User: The target is a CAP domain-containing protein from Micromonosporaceae. Its site spans strands, loops and helices, with several aromatic side chains.

Target sequence: MTENKALTAAARTHSAWMAQTGTFSHTGNAGSNFVARAKAAGYAKPSAENIAYGYRTADTVVQGWMNSTGHRTNILNCKSTTVGVGVVFSASGTPYYTQDFGF

Starting nanobody: QVQLVETGGGLVQPGGSLKLSCAASGSDFTFDHMGWYRQAPGKQRELVATMLPDGIIYSEDSVKGRFTISRDNAKNTVYLQMNSLKPEDTAVYYCNAFNEDYPDEQYWGQGTQVTVSS

Folding the sequences together gives this model.
């Protein structure tokens, strides 16, 4: 699975919005879902999105996602060929993570 | 109906302690996420501490070392032990819970007032 710059930009933008608003949701700025955000960043075929908050390191967030059935399915999906990850800390120090996948 | 009920708030002097409890009722399952937010007058609600999946604990930097979060899954209850309380901890404290697969379907308690004043 290969990093994609458009998915990374979409993921970072959503993490920034969550960190700024304190809202933990797949629904983002202007009511957008991850498909709309990925396409706006220039990626045509988004496949899935994982979000998390509060984990202090990348290793712990990945472990947390792997221990969740729905998130683990998105990570292990053989049809996904690309990934982008963004992390943004809120003013109070809370890290917000977004992981977007593509076909 | 899922309901979250906070107890344990009150008025306390600086340096004092309170223990908040939040019991979830009306659900036959435990939540993947249970935690505490607070909102001071004129400020946005902020995450204070949460139990993440896998027993991982997050606490914001300003409460680290003073507040301890714990949960009892058999009772579907989350606790916040607050020590060394400061006037800046004054806020309404809200319990929050949701399942990891449904982050858009979050449950909130009514809030409990914590006031730290001489």
């Amino acid at each position: 699975m290969t990093e994609n710059k458009a998915l990374t930009a979409a993921a970072r933008t959503h993490s920034a919005w969550m960190a700024q608003t304190g809202t933990f949701s797949h629904t983002g700025n202007a009511g957008s879902n991850f498909v709309a955000r990925a396409k706006a960043a220039g990626y045509a075929k988004p496949s899935a999105e994982n979000i998390a908050y509060g984990y202090r390191t990348a290793d712990t967030v990945v472990q947390g996602w792997m221990n969740s059935t729905g998130h683990r399915t998105n990570i292990l999906n053989c049809k996904s060929t690309t990934v982008g990850v963004g992390v943004v800390f809120s003013a109070s120090g809370t890290p917000y993570y977004t992981q977007d996948f593509g076909f | 109906q899922v309901q979250l009920v906070e107890t344990g708030g009150g008025l306390v002097q600086p340096g004092g302690s309170l223990k908040l409890s939040c019991a979830a009722s009306g659900s036959d399952f435990t939540f993947d996420h249970m935690g505490w937010y607070r909102q001071a007058p004129g400020k946005q609600r902020e995450l204070v501490a949460t139990m993440l999946p896998d027993g991982i604990i997050y606490s914001e930097d300003s409460v680290k070392g003073r507040f301890t979060i714990s949960r009892d899954n058999a009772k579907n209850t989350v606790y916040l032990q607050m020590n060394s309380l400061k006037p800046e901890d004054t806020a309404v404290y809200y319990c929050n819970a949701f399942n990891e697969d449904y982050p858009d379907e979050q449950y909130w308690g009514q809030g409990t007032q914590v006031t730290v004043s001489s």

How should I read the results?

Reply: Structures and binding outcomes alike come from a computer model, not from measurement. Numbering runs sequentially along each chain. Every replacement is in the nanobody, and each mutant is built on and compared with the running best.

User: What about leucine in place of Glu100? This CDR3 glutamate hydrogen-bonds to target Ser68 and His71 and packs against the histidine.

Reply: The mutant is less likely to bind, by the model, and has no reliable pose. Leucine cannot make those side-chain hydrogen bonds, and its shape may fit poorly.

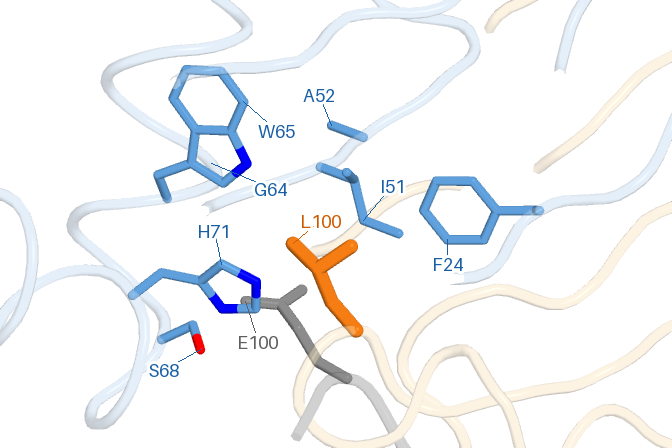
Leucine in place of Glu100 near target Ser68 and His71, with the old side chain gray, the new orange and the target blue. Dashes in these pictures mark polar contacts in a single prediction; the text follows the consensus of the predictions, so the two can differ.

User: And lysine in place of Glu100, with methionine in place of Pro53, a CDR2 residue grazing target Tyr55?

Reply: Binding is predicted to be less likely, with placement uncertain. Either reversing the charge or losing proline's rigidity could be responsible.

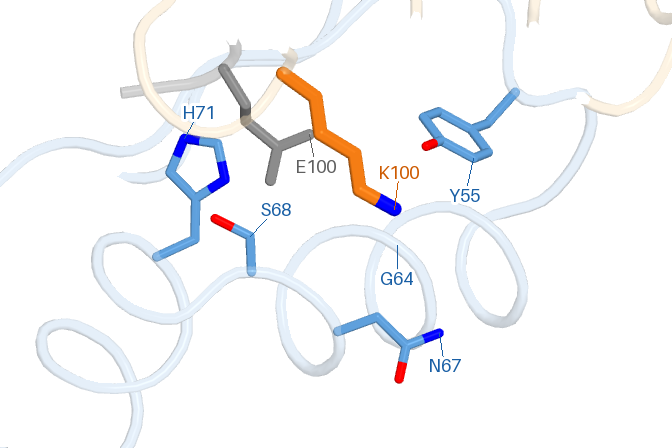
Lysine in place of Glu100 near target Ser68 and His71.

User: CDR2's Thr50 packs against and hydrogen-bonds to target Tyr53. What does phenylalanine in place of Thr50 do?

Reply: The model makes binding less likely and settles on no pose. The ring lacks threonine's hydroxyl and probably crowds the tyrosine.

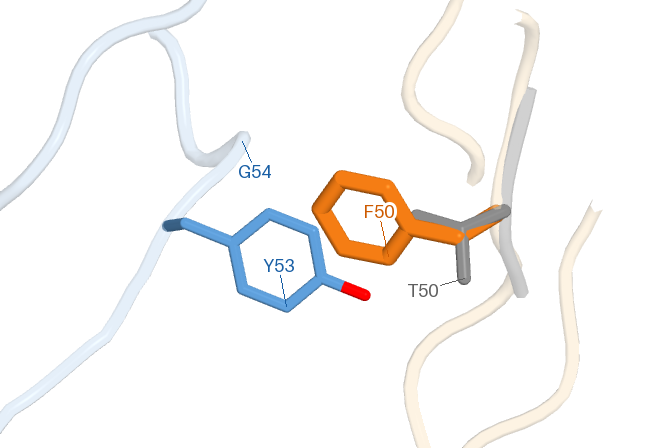
Phenylalanine in place of Thr50, overlaid on the earlier pose beside target Tyr53 and Gly54.

User: Consider histidine in place of both Asp54 and Pro103. The CDR2 aspartate hydrogen-bonds to target Asn67; the CDR3 proline rests against target Phe24, His26 and Ile51.

Reply: This pair is less likely to bind, by the model. No dependable pose emerges, but a lost hydrogen bond or disturbed packing could explain it.

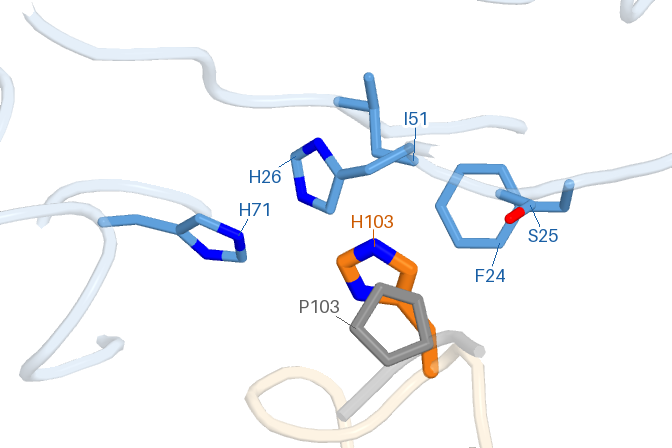
Histidine in place of Pro103 near target Phe24, His26 and Ile51.

User: How about valine in place of Glu100, beside target Ser68 and His71, with leucine in place of Asp104? That CDR3 aspartate hydrogen-bonds to target Ser25 and the His26 backbone.

Reply: Predicted binding is far less likely, and the pose is unresolved. Two hydrogen-bonding carboxylates vanish together, so neither replacement can be blamed alone.

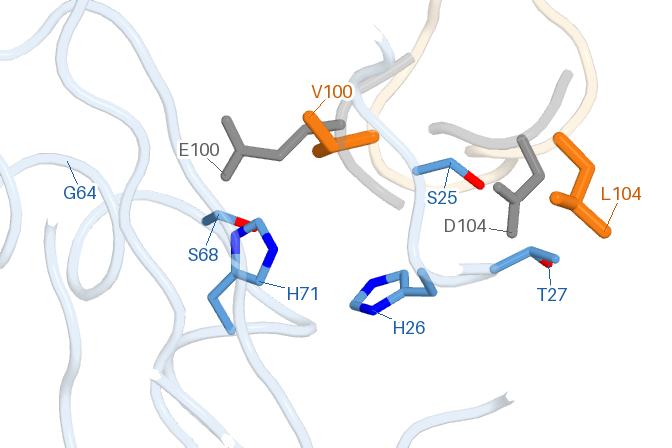
Valine in place of Glu100 and leucine in place of Asp104, overlaid on the earlier pose near target Ser25, His26 and His71.

User: CDR3's Phe98 packs against target Phe24 and Tyr53. What happens with alanine in place of Phe98?

Reply: By the model, it is less likely to bind. No clear pose forms, presumably because a methyl group cannot span both target rings.

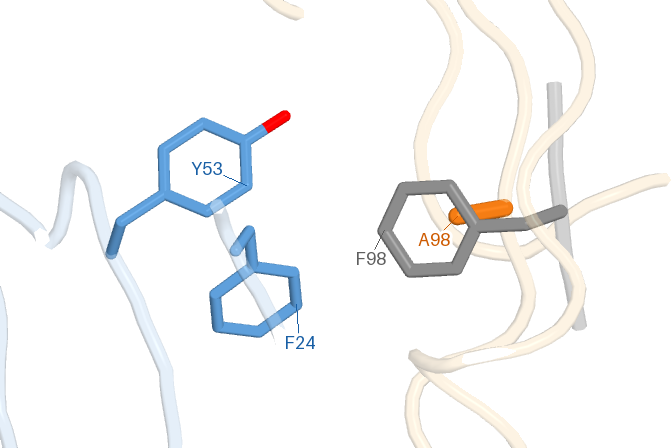
Alanine in place of Phe98 near target Phe24 and Tyr53.

User: And isoleucine in place of Phe98, with glutamate in place of Asp101, which brushes target Ser68 and Gly70?

Reply: Binding is computed to be less likely, without a trustworthy pose. Isoleucine is hydrophobic but lacks a flat face for those rings; the longer acid may also contribute.

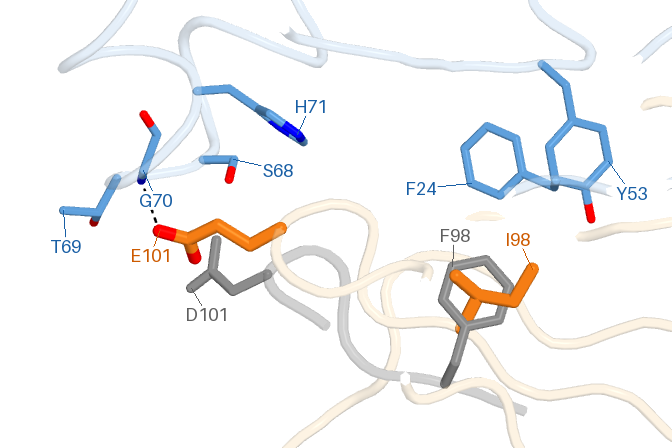
Isoleucine in place of Phe98 and glutamate in place of Asp101 near target Phe24, Tyr53, Ser68 and Gly70.

User: CDR2's Leu52 lies along target Tyr53, Gly54 and Tyr55. What of valine in place of Leu52, plus leucine in place of Pro103, by target Phe24, His26 and Ile51?

Reply: The model rates this mutant less likely to bind and cannot place it firmly. Valine may fall short of the strand, or CDR3 may lose its shape without proline.

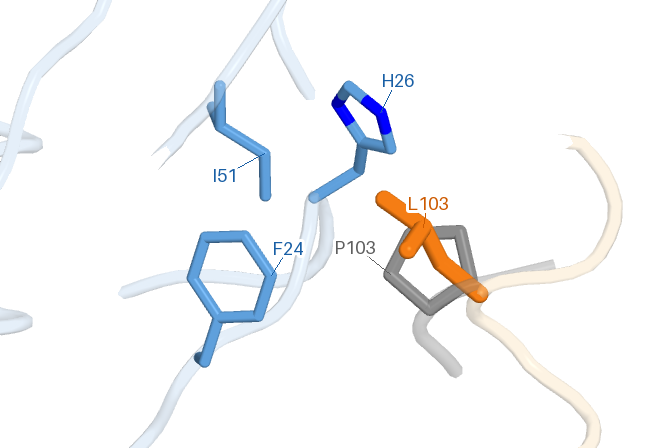
Leucine in place of Pro103 near target Phe24, His26 and Ile51.

User: What about histidine in place of Tyr58? This CDR2 tyrosine packs against target Gly54, Arg56, Thr94 and Pro95, hydrogen-bonding to Thr94's side chain and backbone.

Reply: It is more likely to bind, by the model, and becomes the running best. Histidine keeps the Gly54 and Thr94 packing and one Thr94 hydrogen bond. Nanobody Asp61 and Asp101 gain hydrogen bonds to the backbones of target Ser92 and Gly70, respectively. Nanobody Ser59 and Asp61 lose their hydrogen bond and salt bridge to target Arg56, and nanobody Leu52 leaves target Tyr53. The smaller polar ring may let the nanobody settle differently.

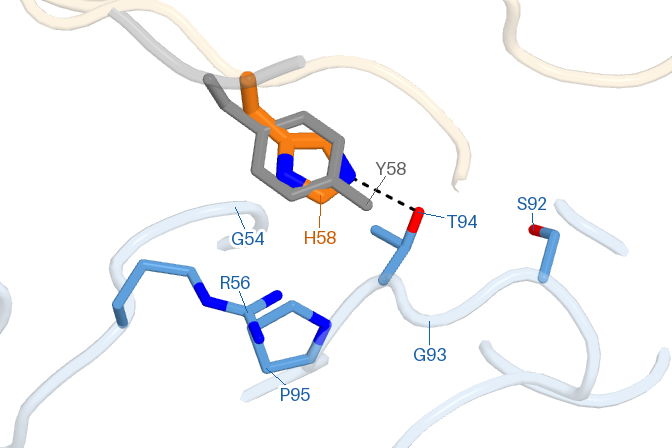
Histidine in place of Tyr58 near target Gly54, Arg56, Thr94 and Pro95.

User: CDR1's His33 packs against target Tyr53. How does asparagine in place of His33 fare?

Reply: Binding becomes more likely in the model, so this carries forward. Asparagine only grazes Tyr53, while nanobody Leu52 regains its packing there, perhaps because the tyrosine has more room.

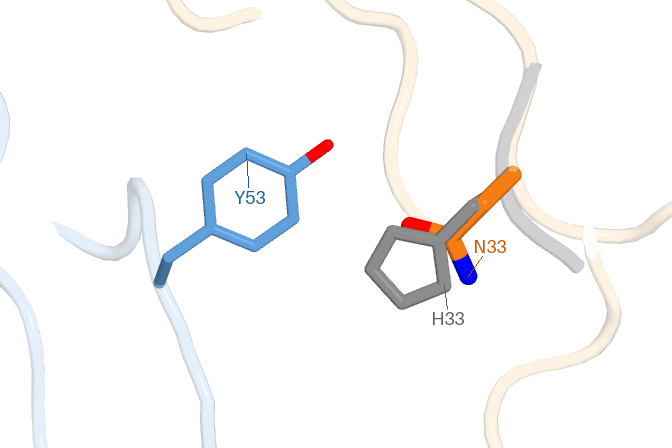
Asparagine in place of His33 beside target Tyr53.

User: Take glutamine in place of Thr50 and phenylalanine in place of His58. The old residues hydrogen-bond to target Tyr53 and Thr94, respectively.

Reply: This mutant is far less likely to bind, by the model, and its position is uncertain. Glutamine may be too long, and phenylalanine cannot supply the hydrogen bond.

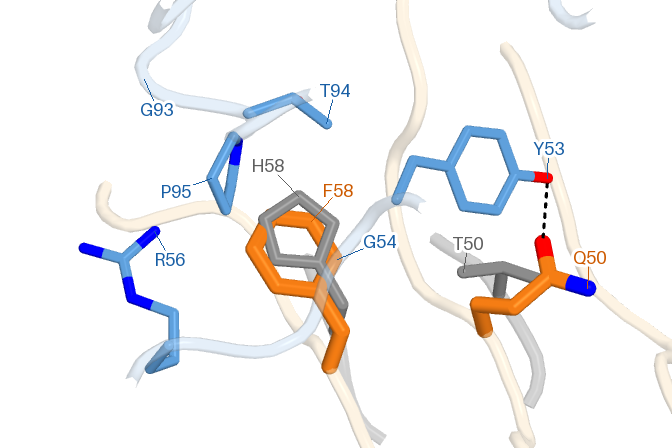
Glutamine in place of Thr50 and phenylalanine in place of His58 near target Tyr53 and Thr94.

User: What about serine in place of Thr30, a CDR1 residue with no steady target contact, and valine in place of Glu100, which now only packs against target His71?

Reply: The model finds binding far more likely, and both join the running best. Ser30 makes no lasting contact either. Val100 packs against His71 and hydrogen-bonds to it through its own backbone, while nanobody Asn33 gains a hydrogen bond to target Tyr53. Compact valine plausibly lets the loop approach closely, though its effect is not isolated. Its earlier setback came on a different background, with Asp104 also replaced.

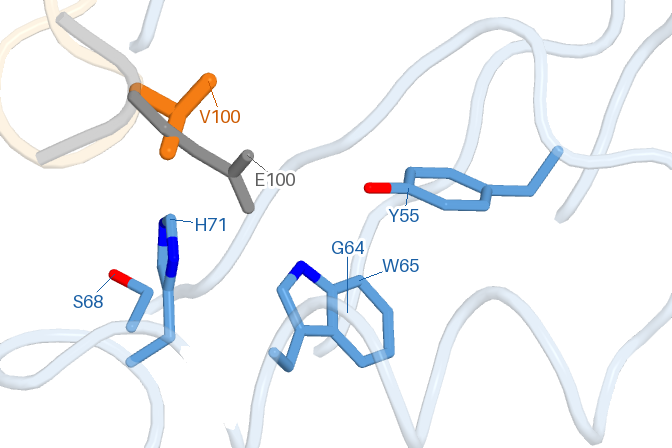
Valine in place of Glu100 near target Ser68 and His71.

User: And glycine in place of Ile56, which packs against target Tyr55 from CDR2, with threonine in place of Val100, against target His71?

Reply: Together they are less likely to bind, by the model. Glycine loses contact, and threonine scarcely reaches His71. Nanobody Asn33 gains packing on target Tyr53, but Leu52 loses it, and nanobody Asp54 and Asp101 lose their hydrogen bonds to target Asn67 and Gly70. Reduced hydrophobic packing probably loosens both loops.

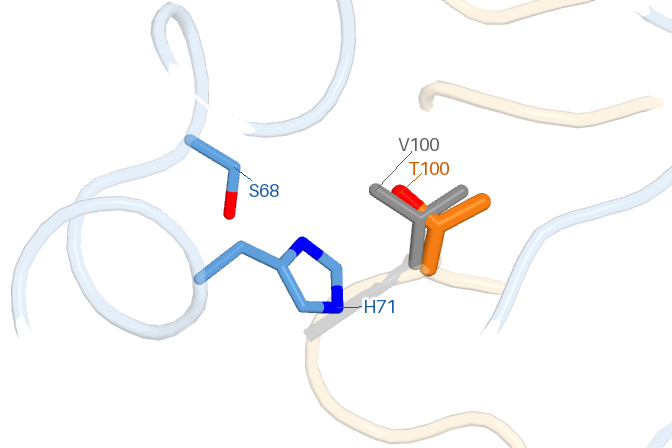
Threonine in place of Val100 near target Ser68 and His71.

User: Both Thr50 and Leu52 touch target Tyr53. What about lysine in place of Thr50 and valine in place of Leu52?

Reply: Binding is far less likely, the model predicts, with no convincing pose. A long, charged side chain beside a shortened hydrophobic one probably fits this strand badly.

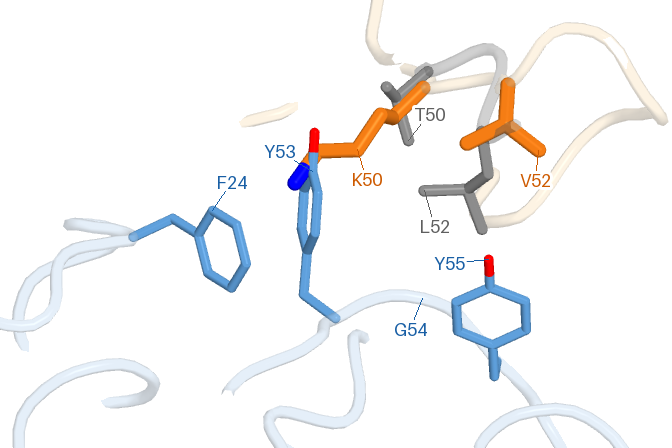
Lysine in place of Thr50 and valine in place of Leu52, overlaid on the earlier pose near target Tyr53, Gly54 and Tyr55.

User: How about glycine in place of Leu52, along that same strand, and tryptophan in place of His58, against target Gly54 and Thr94?

Reply: By the model, the mutant is far less likely to bind. Its pose is undetermined; glycine could leave a gap while tryptophan crowds its neighbours.

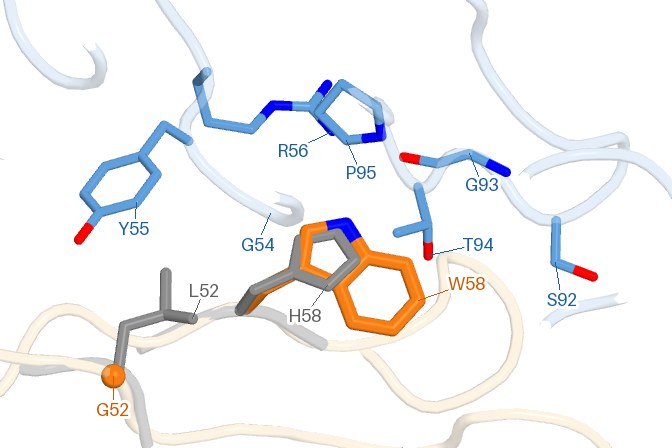
Glycine in place of Leu52 and tryptophan in place of His58, overlaid on the earlier pose near target Gly54, Tyr55 and Thr94.

User: And glycine in place of both Asp54, which hydrogen-bonds to target Asn67, and Phe98, against target Phe24 and Tyr53?

Reply: Modelled binding is far less likely, with no settled pose. Losing both side chains probably removes anchors and makes two loops floppier.

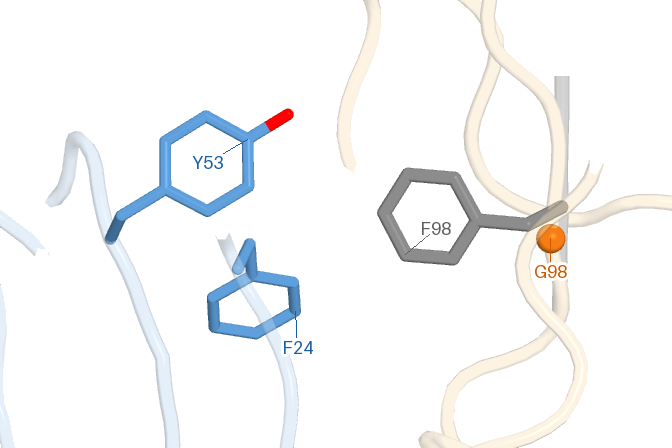
Glycine in place of Phe98 near target Phe24 and Tyr53.

User: Which design is best overall?

Reply: The one carrying Ser30, Asn33, His58 and Val100. It is far more likely to bind than the start, by the model, and its interface is confidently predicted.

Final nanobody: QVQLVETGGGLVQPGGSLKLSCAASGSDFSFDNMGWYRQAPGKQRELVATMLPDGIIHSEDSVKGRFTISRDNAKNTVYLQMNSLKPEDTAVYYCNAFNVDYPDEQYWGQGTQVTVSS

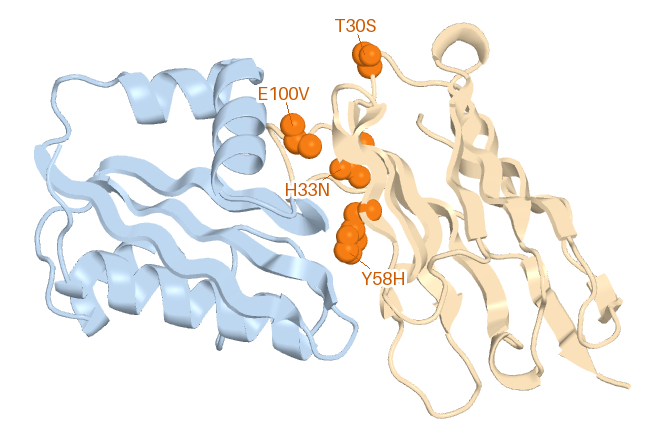
The whole final complex, with the target pale blue, the nanobody pale orange and side chains differing from the start as orange spheres.

User: What does this target want from a binder?

Reply: The predictions favor aromatic and hydrophobic packing edged by short polar groups. Target Phe24 and Tyr53 suit nanobody Phe98, and Tyr53 also takes hydrogen bonds from the small Thr50 and Asn33. Nanobody Leu52 and Ile56 cover the target strand through Tyr55. Target Thr94 suits a small polar ring at nanobody position 58, and target His71 a compact hydrophobic residue at 100. Nanobody Pro103 fits against target Phe24, His26 and Ile51, while Asp54, Asp101 and Asp104 supply hydrogen bonds.

They disfavor bulk at 50, smaller side chains at 52, 56 or 98, and replacing Asp54, Pro103 or Asp104. Of these warnings, only those at 50 and 98 have support from single replacements.